Client: What surface does this minibinder cover on its target, the hemerythrin domain-containing protein from Glacieibacterium frigidum?

Consultant: A helical face where leucines and valines lie among acidic side chains. The structures and binding effects here are inferred by computation, not observed.

Client: The target sequence is: MLKEDHRAVAALFKEFKDATPARQLAIARETSAMLKVHTRIEEEIFYPEIKARIEDDMVNEAVVEHASAKDLILQIDAMTGKEELFTASVTVLSELIDHHVREEEAEMFRQAKASGTDLDALGERMEARKAELEADKAFLTTGWLTPPKPR

The starting binder is: MTEREFRRTFKKYFKLLFKLAKESSEAQSEKYIRAFVIYMAIAYKNKKLPTEEEFLEELERRAQ

I'll call the best design so far the template. Binder Arg34 forms a salt bridge with target Asp71, and binder Ile42 touches target Leu85. Do R34L and I42L leave binding unchanged?

Consultant: Yes, predicted binding is about the same, so the template stays. Both leucines touch the same partners, suggesting that this salt bridge is dispensable.

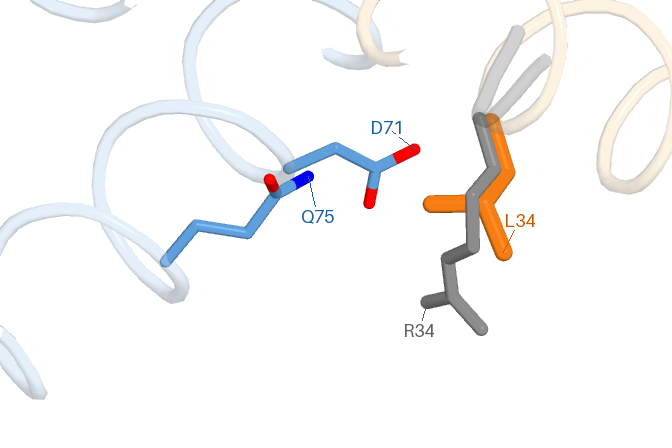
R34L near target Asp71 and Gln75, with the old side chain gray, the new one orange and target residues blue. Throughout, dashed lines are the polar contacts of just the one model drawn; the text goes by what most predictions agree on, which may be fewer bonds.

Client: Binder Arg7 and Lys22 pair with target Glu95 and Asp57, respectively. Are R7L and K22A tolerated?

Consultant: No, predicted affinity falls sharply. Leu7 only grazes the target and Ala22 loses contact. Removing both positive charges probably suits this acidic face poorly.

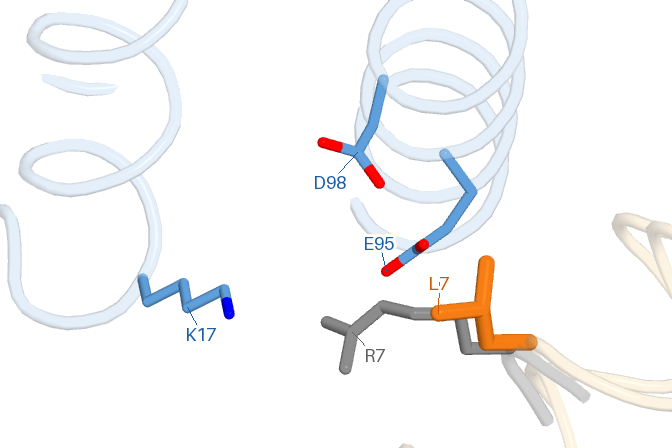
R7L near target Lys17, Glu95 and Asp98.

Client: Binder Glu30 has no lasting contact, while Lys45 lies against target Leu85 and pairs with Glu84. If built, would an E30Q, K45A mutant beat the template?

Consultant: The prediction is yes, and it becomes the template. Gln30 hydrogen-bonds to target Asp71, while Ala45 gives up its salt bridge. Removing a negative charge near Asp71 may help, though neither substitution is isolated.

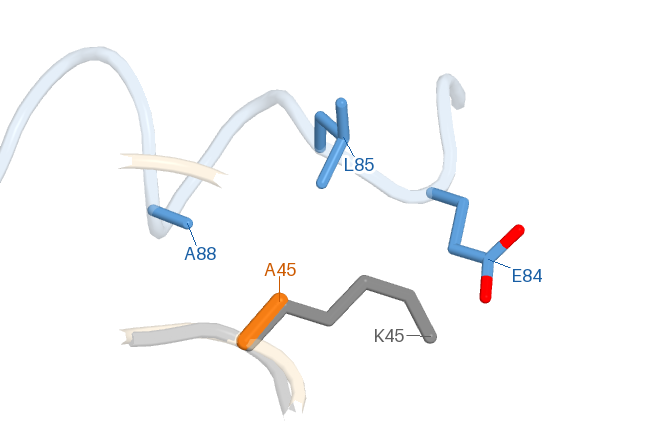
K45A near target Glu84, Leu85 and Ala88.

Client: Binder Tyr44 rests on target Ala88 and Thr91; binder Glu60 is off the interface. Does Y44Q with E60K outperform the template?

Consultant: No, they are predicted to perform alike, so neither substitution is kept. Gln44 holds the same partners, so the ring seems unnecessary. Elsewhere, binder Glu3 pairs with target Lys17, while binder Ala41 and Ile42 lose packing.

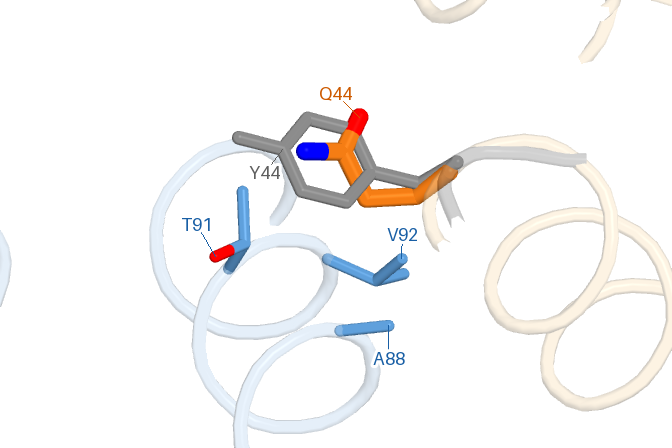
Y44Q near target Ala88, Thr91 and Val92.

Client: Consider R7M, K15P, V37Y and A45V. Binder Arg7 pairs with target Glu95, and binder Val37 sits on target Ser68 and Leu72; the others make little or no contact. Does binding rise, fall or hold?

Consultant: Predicted binding falls steeply, with no reliable docked arrangement. Proline may disrupt the first helix, and tyrosine may crowd valine's site.

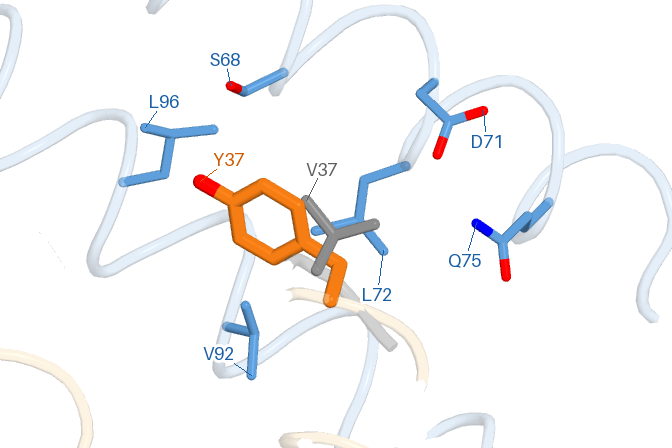
V37Y near target Ser68, Asp71 and Leu72.

Client: Would binding be better or worse after Y39M and Y44Q? Binder Tyr39 has no lasting contact, and Tyr44 meets target Ala88 and Thr91.

Consultant: Better, by prediction, and this becomes the template. Met39 stays off the target, and contacts shift just as in the earlier Y44Q mutant, so they don't explain the difference. Met39 may help indirectly, or E60K may have masked a benefit.

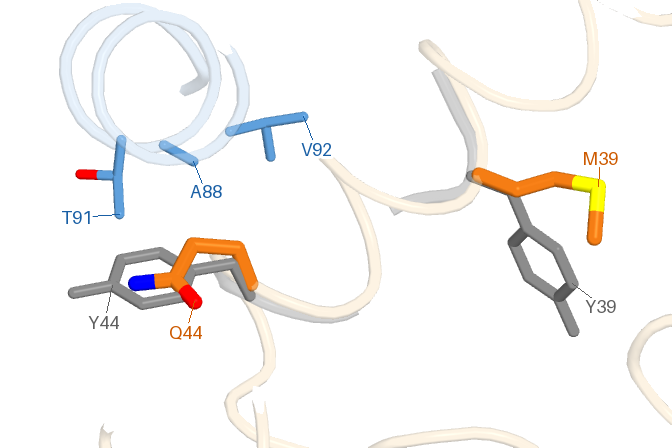
Y44Q and Y39M, with target Ala88, Thr91 and Val92.

Client: Binder Phe14 covers target Val64, Glu65 and Leu96, and binder Lys22 pairs with target Asp57. Do F14H and K22F leave binding unchanged?

Consultant: No, predicted binding goes down. His14 hydrogen-bonds to target Ser68 but leaves Leu96, and Phe22 trades the salt bridge for contact with target Asn60. Either loss could matter.

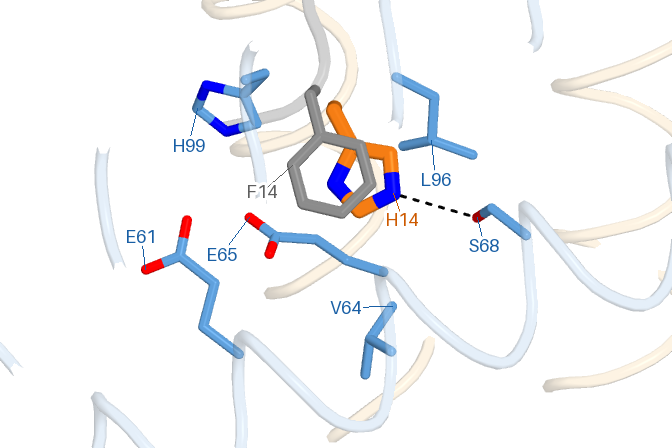
F14H near target Val64, Ser68 and Leu96.

Client: Are R7Y, K11T, L17Y and I33W tolerated? Binder Arg7 now pairs with target Glu95 and Asp98, and binder Ile33 meets target Ala67 and Ser68. Binder Lys11 and Leu17 merely brush the surface.

Consultant: No, a large loss of affinity is predicted, and the binder's placement is uncertain. The missing arginine and the added bulk are both plausible causes.

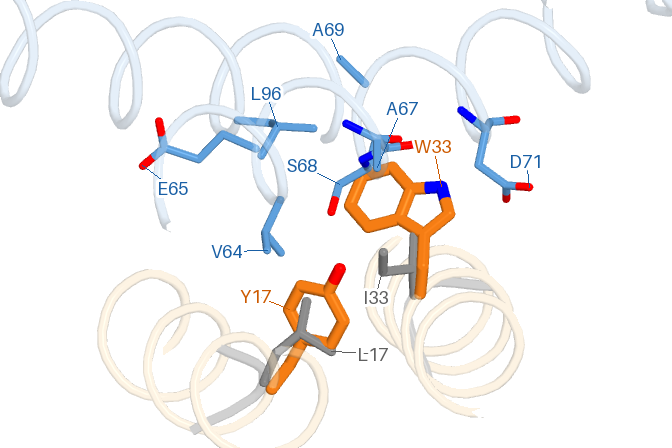
I33W and L17Y overlaid on the template's pose, near target Val64, Ala67 and Ser68.

Client: Would a mutant with F14L, K15R, I33E and R34Y beat the template? The original residues touch, respectively, the target's Val64 and Leu96 patch, Glu103 faintly, Ala67 and Ser68, and Asp71.

Consultant: Probably not; it is predicted to fall far short. Leu14 loses target Val64, and Arg15 makes no lasting contact. Tyr34 has a backbone hydrogen bond with target Asp71, but Glu33 brings a like charge close, probably causing repulsion.

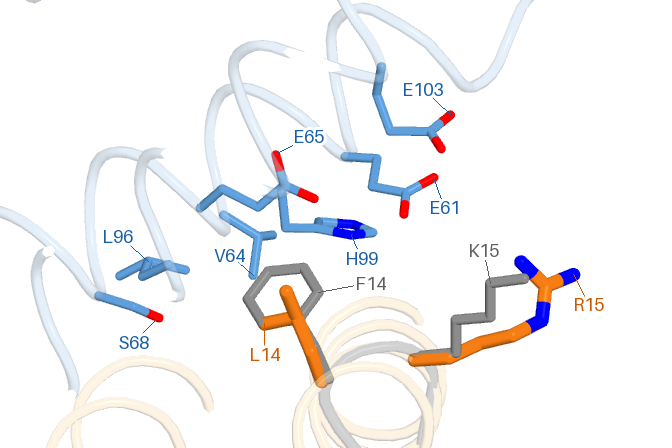
F14L and K15R near target Val64, Leu96 and Glu103.

Client: Binder Phe10 lies on target Glu95 and Leu96, and binder Lys11 grazes target His99. Does F10Y with K11R outperform the template?

Consultant: No, it is predicted to underperform badly. Tyr10 meets target Val92 and Leu96, a greasy setting that may not suit a hydroxyl. Arg11 pairs with target Asp98 but approaches the positive Arg102.

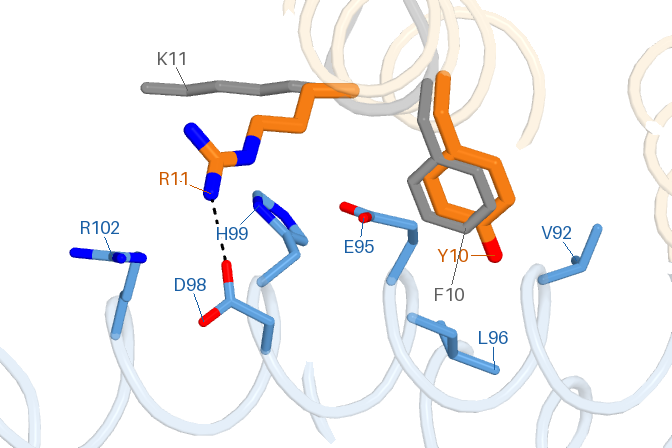
F10Y and K11R near target Leu96, Asp98 and Arg102.

Client: Consider F6Y, R7A, F18Q and A45I. Binder Phe6 touches target Val92 and Glu95, and binder Arg7 has its salt bridges. Binder Phe18 spans target Asp57, Asn60, Glu61 and Val64, while binder Ala45 skims the surface. What happens to binding?

Consultant: It drops greatly in the prediction, which settles on no dependable pose. Losing both the arginine and the ring at 18 may leave the first helix poorly anchored.

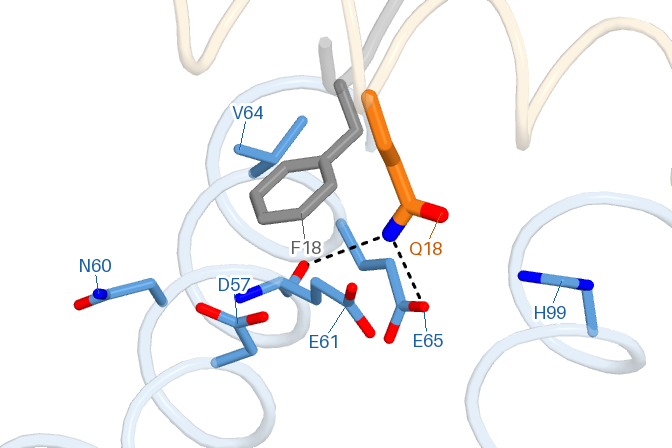
F18Q near target Asp57, Asn60, Glu61 and Val64.

Client: Better or worse after R34F and A45G? Binder Arg34 pairs with target Asp71, and binder Ala45 brushes target Leu85 and Ala88.

Consultant: Much worse, as modelled. Phe34 only skims target Asp71 and Gln75, and Gly45 keeps its faint contacts. Since leucine was tolerated at 34, the lost salt bridge seems insufficient explanation; the ring may fit poorly, or glycine may loosen the helix.

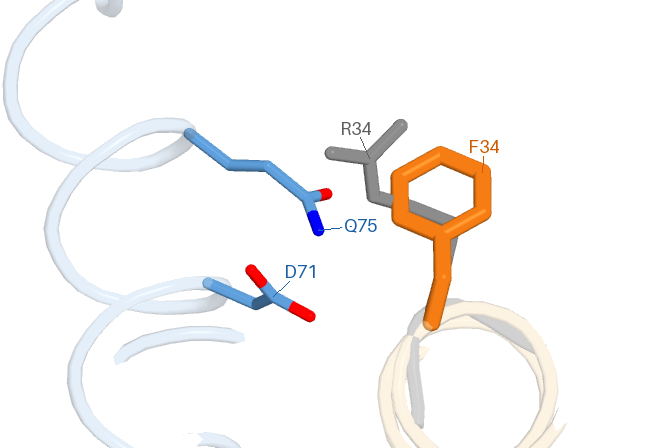
R34F near target Asp71 and Gln75.

Client: Do F18Y, A21V, A41V and N46E leave binding unchanged? Binder Phe18 spans target Asp57 to Val64. Binder Ala21 and Ala41 touch lightly, and Asn46 has no lasting contact.

Consultant: No, predicted binding goes up, making this the template. Tyr18 keeps the packing and hydrogen-bonds to target Asp57, while Val41 nestles against target Leu85, Ala88, Ser89 and Val92. Val21 and Glu46 add little contact. The hydroxyl and the fuller packing are likely contributors, though neither is isolated.

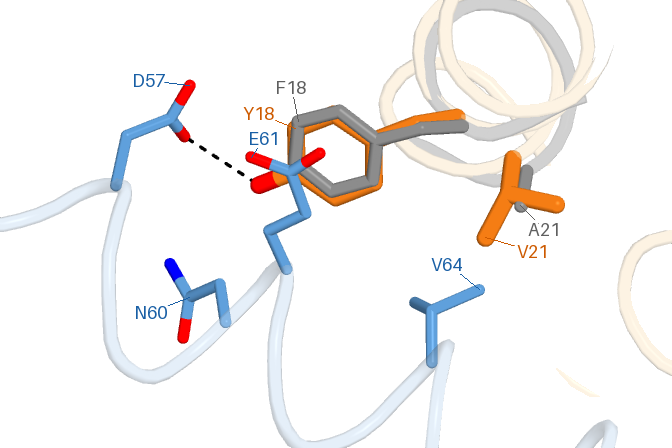
F18Y and A21V near target Asp57, Asn60, Glu61 and Val64.

Client: Binder Phe10 rests on target Leu96, and binder Arg34 still pairs with target Asp71. Are F10M and R34Q tolerated?

Consultant: Yes, with predicted affinity about level, so the template stands. Met10 reaches target Glu95 and Leu96, apparently an adequate nonpolar replacement. Gln34 hardly meets Asp71, again suggesting that salt bridge is optional.

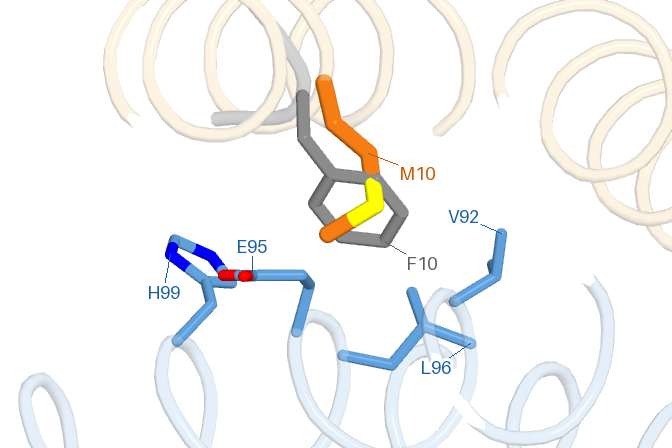
F10M near target Val92, Glu95 and Leu96.

Client: Binder Arg7 pairs with target Glu95 and Asp98, and binder Tyr18 hydrogen-bonds to target Asp57. Would R7K with Y18R beat the template?

Consultant: Probably not; predicted binding is far weaker. Lys7 keeps the salt bridges, while Arg18 pairs with target Glu61 and Glu65 but abandons Asp57, Asn60 and Val64. The new charge pairs seemingly cannot replace the ring's broad contact.

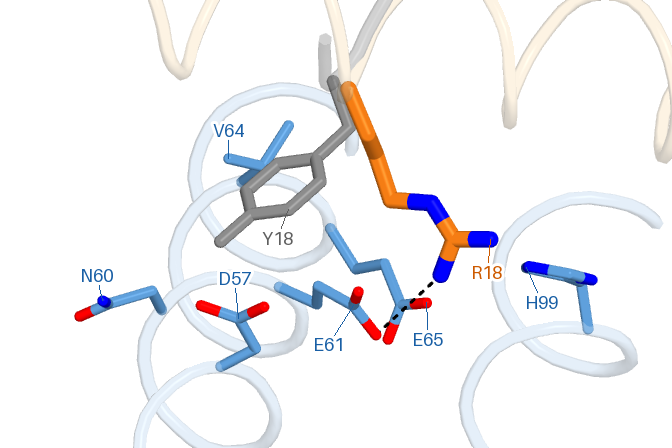
Y18R near target Asp57, Glu61, Val64 and Glu65.

Client: Does F14L, I33S, V37F and A45V together outperform the template? Binder Phe14 covers target Val64, Glu65, Leu96 and His99. Binder Ile33 and Val37 flank target Ser68, and binder Ala45 barely engages.

Consultant: No, it is predicted to do far worse. Leu14 retains only target His99, and Ser33 nearly loses contact. Phe37 reaches target Val92 and Leu96, and Val45 meets Glu84, but binder Tyr18 leaves target Asp57. Redistributing the bulk may unseat the binder.

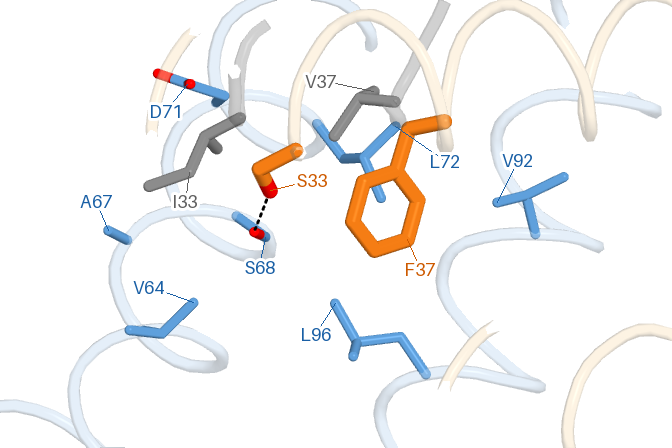
V37F and I33S near target Ser68, Leu72, Val92 and Leu96.

Client: Consider R7N and F14V, replacing the binder's partner for target Glu95 and Asp98 and its ring over target Val64 and Leu96. Does binding rise, fall or hold?

Consultant: It is predicted to fall markedly. Asn7 forms no salt bridge, and Val14 keeps only target Glu65 and His99. Both are probably too short for their sites.

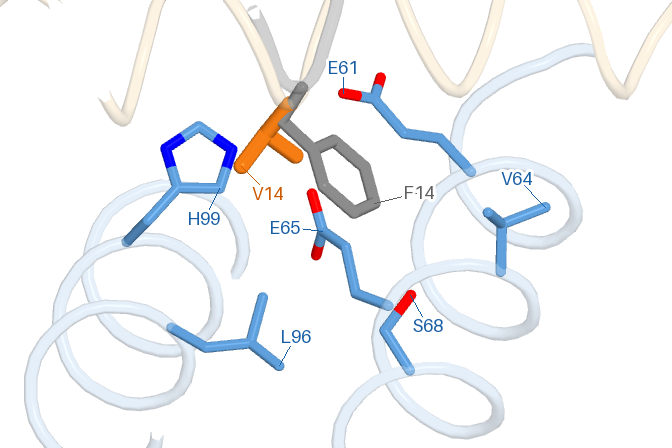
F14V near target Val64, Glu65, Leu96 and His99.

Client: Binder Arg34 pairs with target Asp71, and binder Val37 sits on target Ser68 and Leu72. Better or worse after R34L and V37F?

Consultant: Far worse, by prediction. Leu34 just grazes target Gln75. Phe37 keeps valine's partners, but binder Ile33 and Gln44 lose some packing. R34L was tolerated earlier, so the ring probably wedges the second helix away.

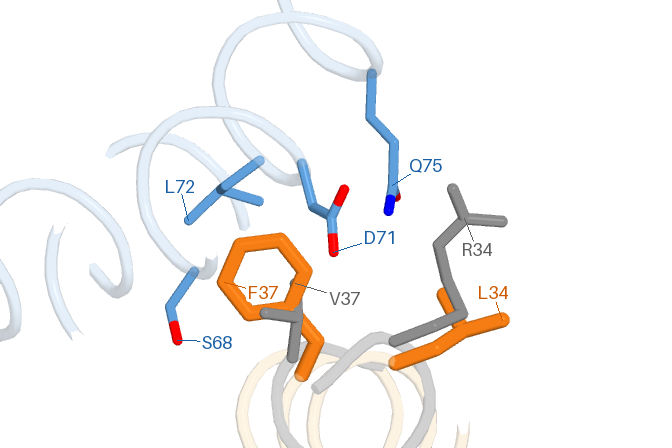
V37F and R34L near target Ser68, Asp71, Leu72 and Gln75.

Client: Which design is best overall?

Consultant: The template carrying F18Y, A21V, E30Q, Y39M, A41V, Y44Q, K45A and N46E. It has a confidently modelled interface and is predicted to bind far better than the start: MTEREFRRTFKKYFKLLYKLVKESSEAQSQKYIRAFVIMMVIAQAEKKLPTEEEFLEELERRAQ

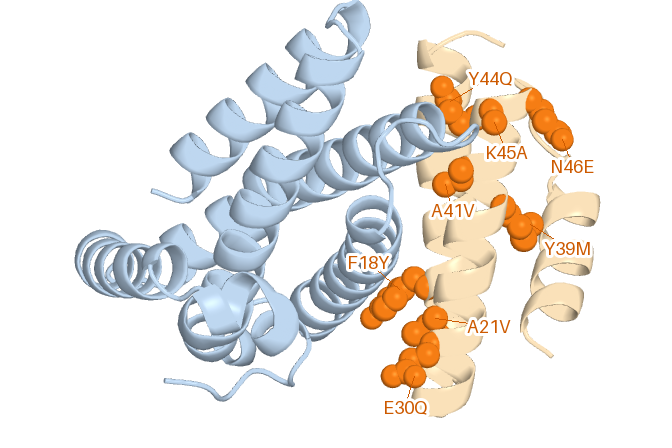
The final complex, with the target pale blue, the binder pale orange and the substituted side chains as orange spheres.

Client: What does this target want from a binder?

Consultant: On the first helix, the predictions favor a positive side chain at 7 for target Glu95 and Asp98, and phenylalanine or methionine at 10 against target Leu96. They favor phenylalanine at 14 over target Val64 and Leu96, and a ring at 18, with tyrosine able to bond to target Asp57. Binder Lys22 also pairs with Asp57 and looks worth keeping.

On the second helix, they favor compact nonpolar residues: isoleucine at 33, valine at 37 against target Leu72, and valine at 41 against target Leu85 and Val92. Positions 34 and 45 seem able to do without their salt bridges.

They disfavor rings at 37, smaller residues at 14, negative charge near target Asp71, and proline or glycine within the helices. Since the substitutions all came in groups, each preference remains an inference.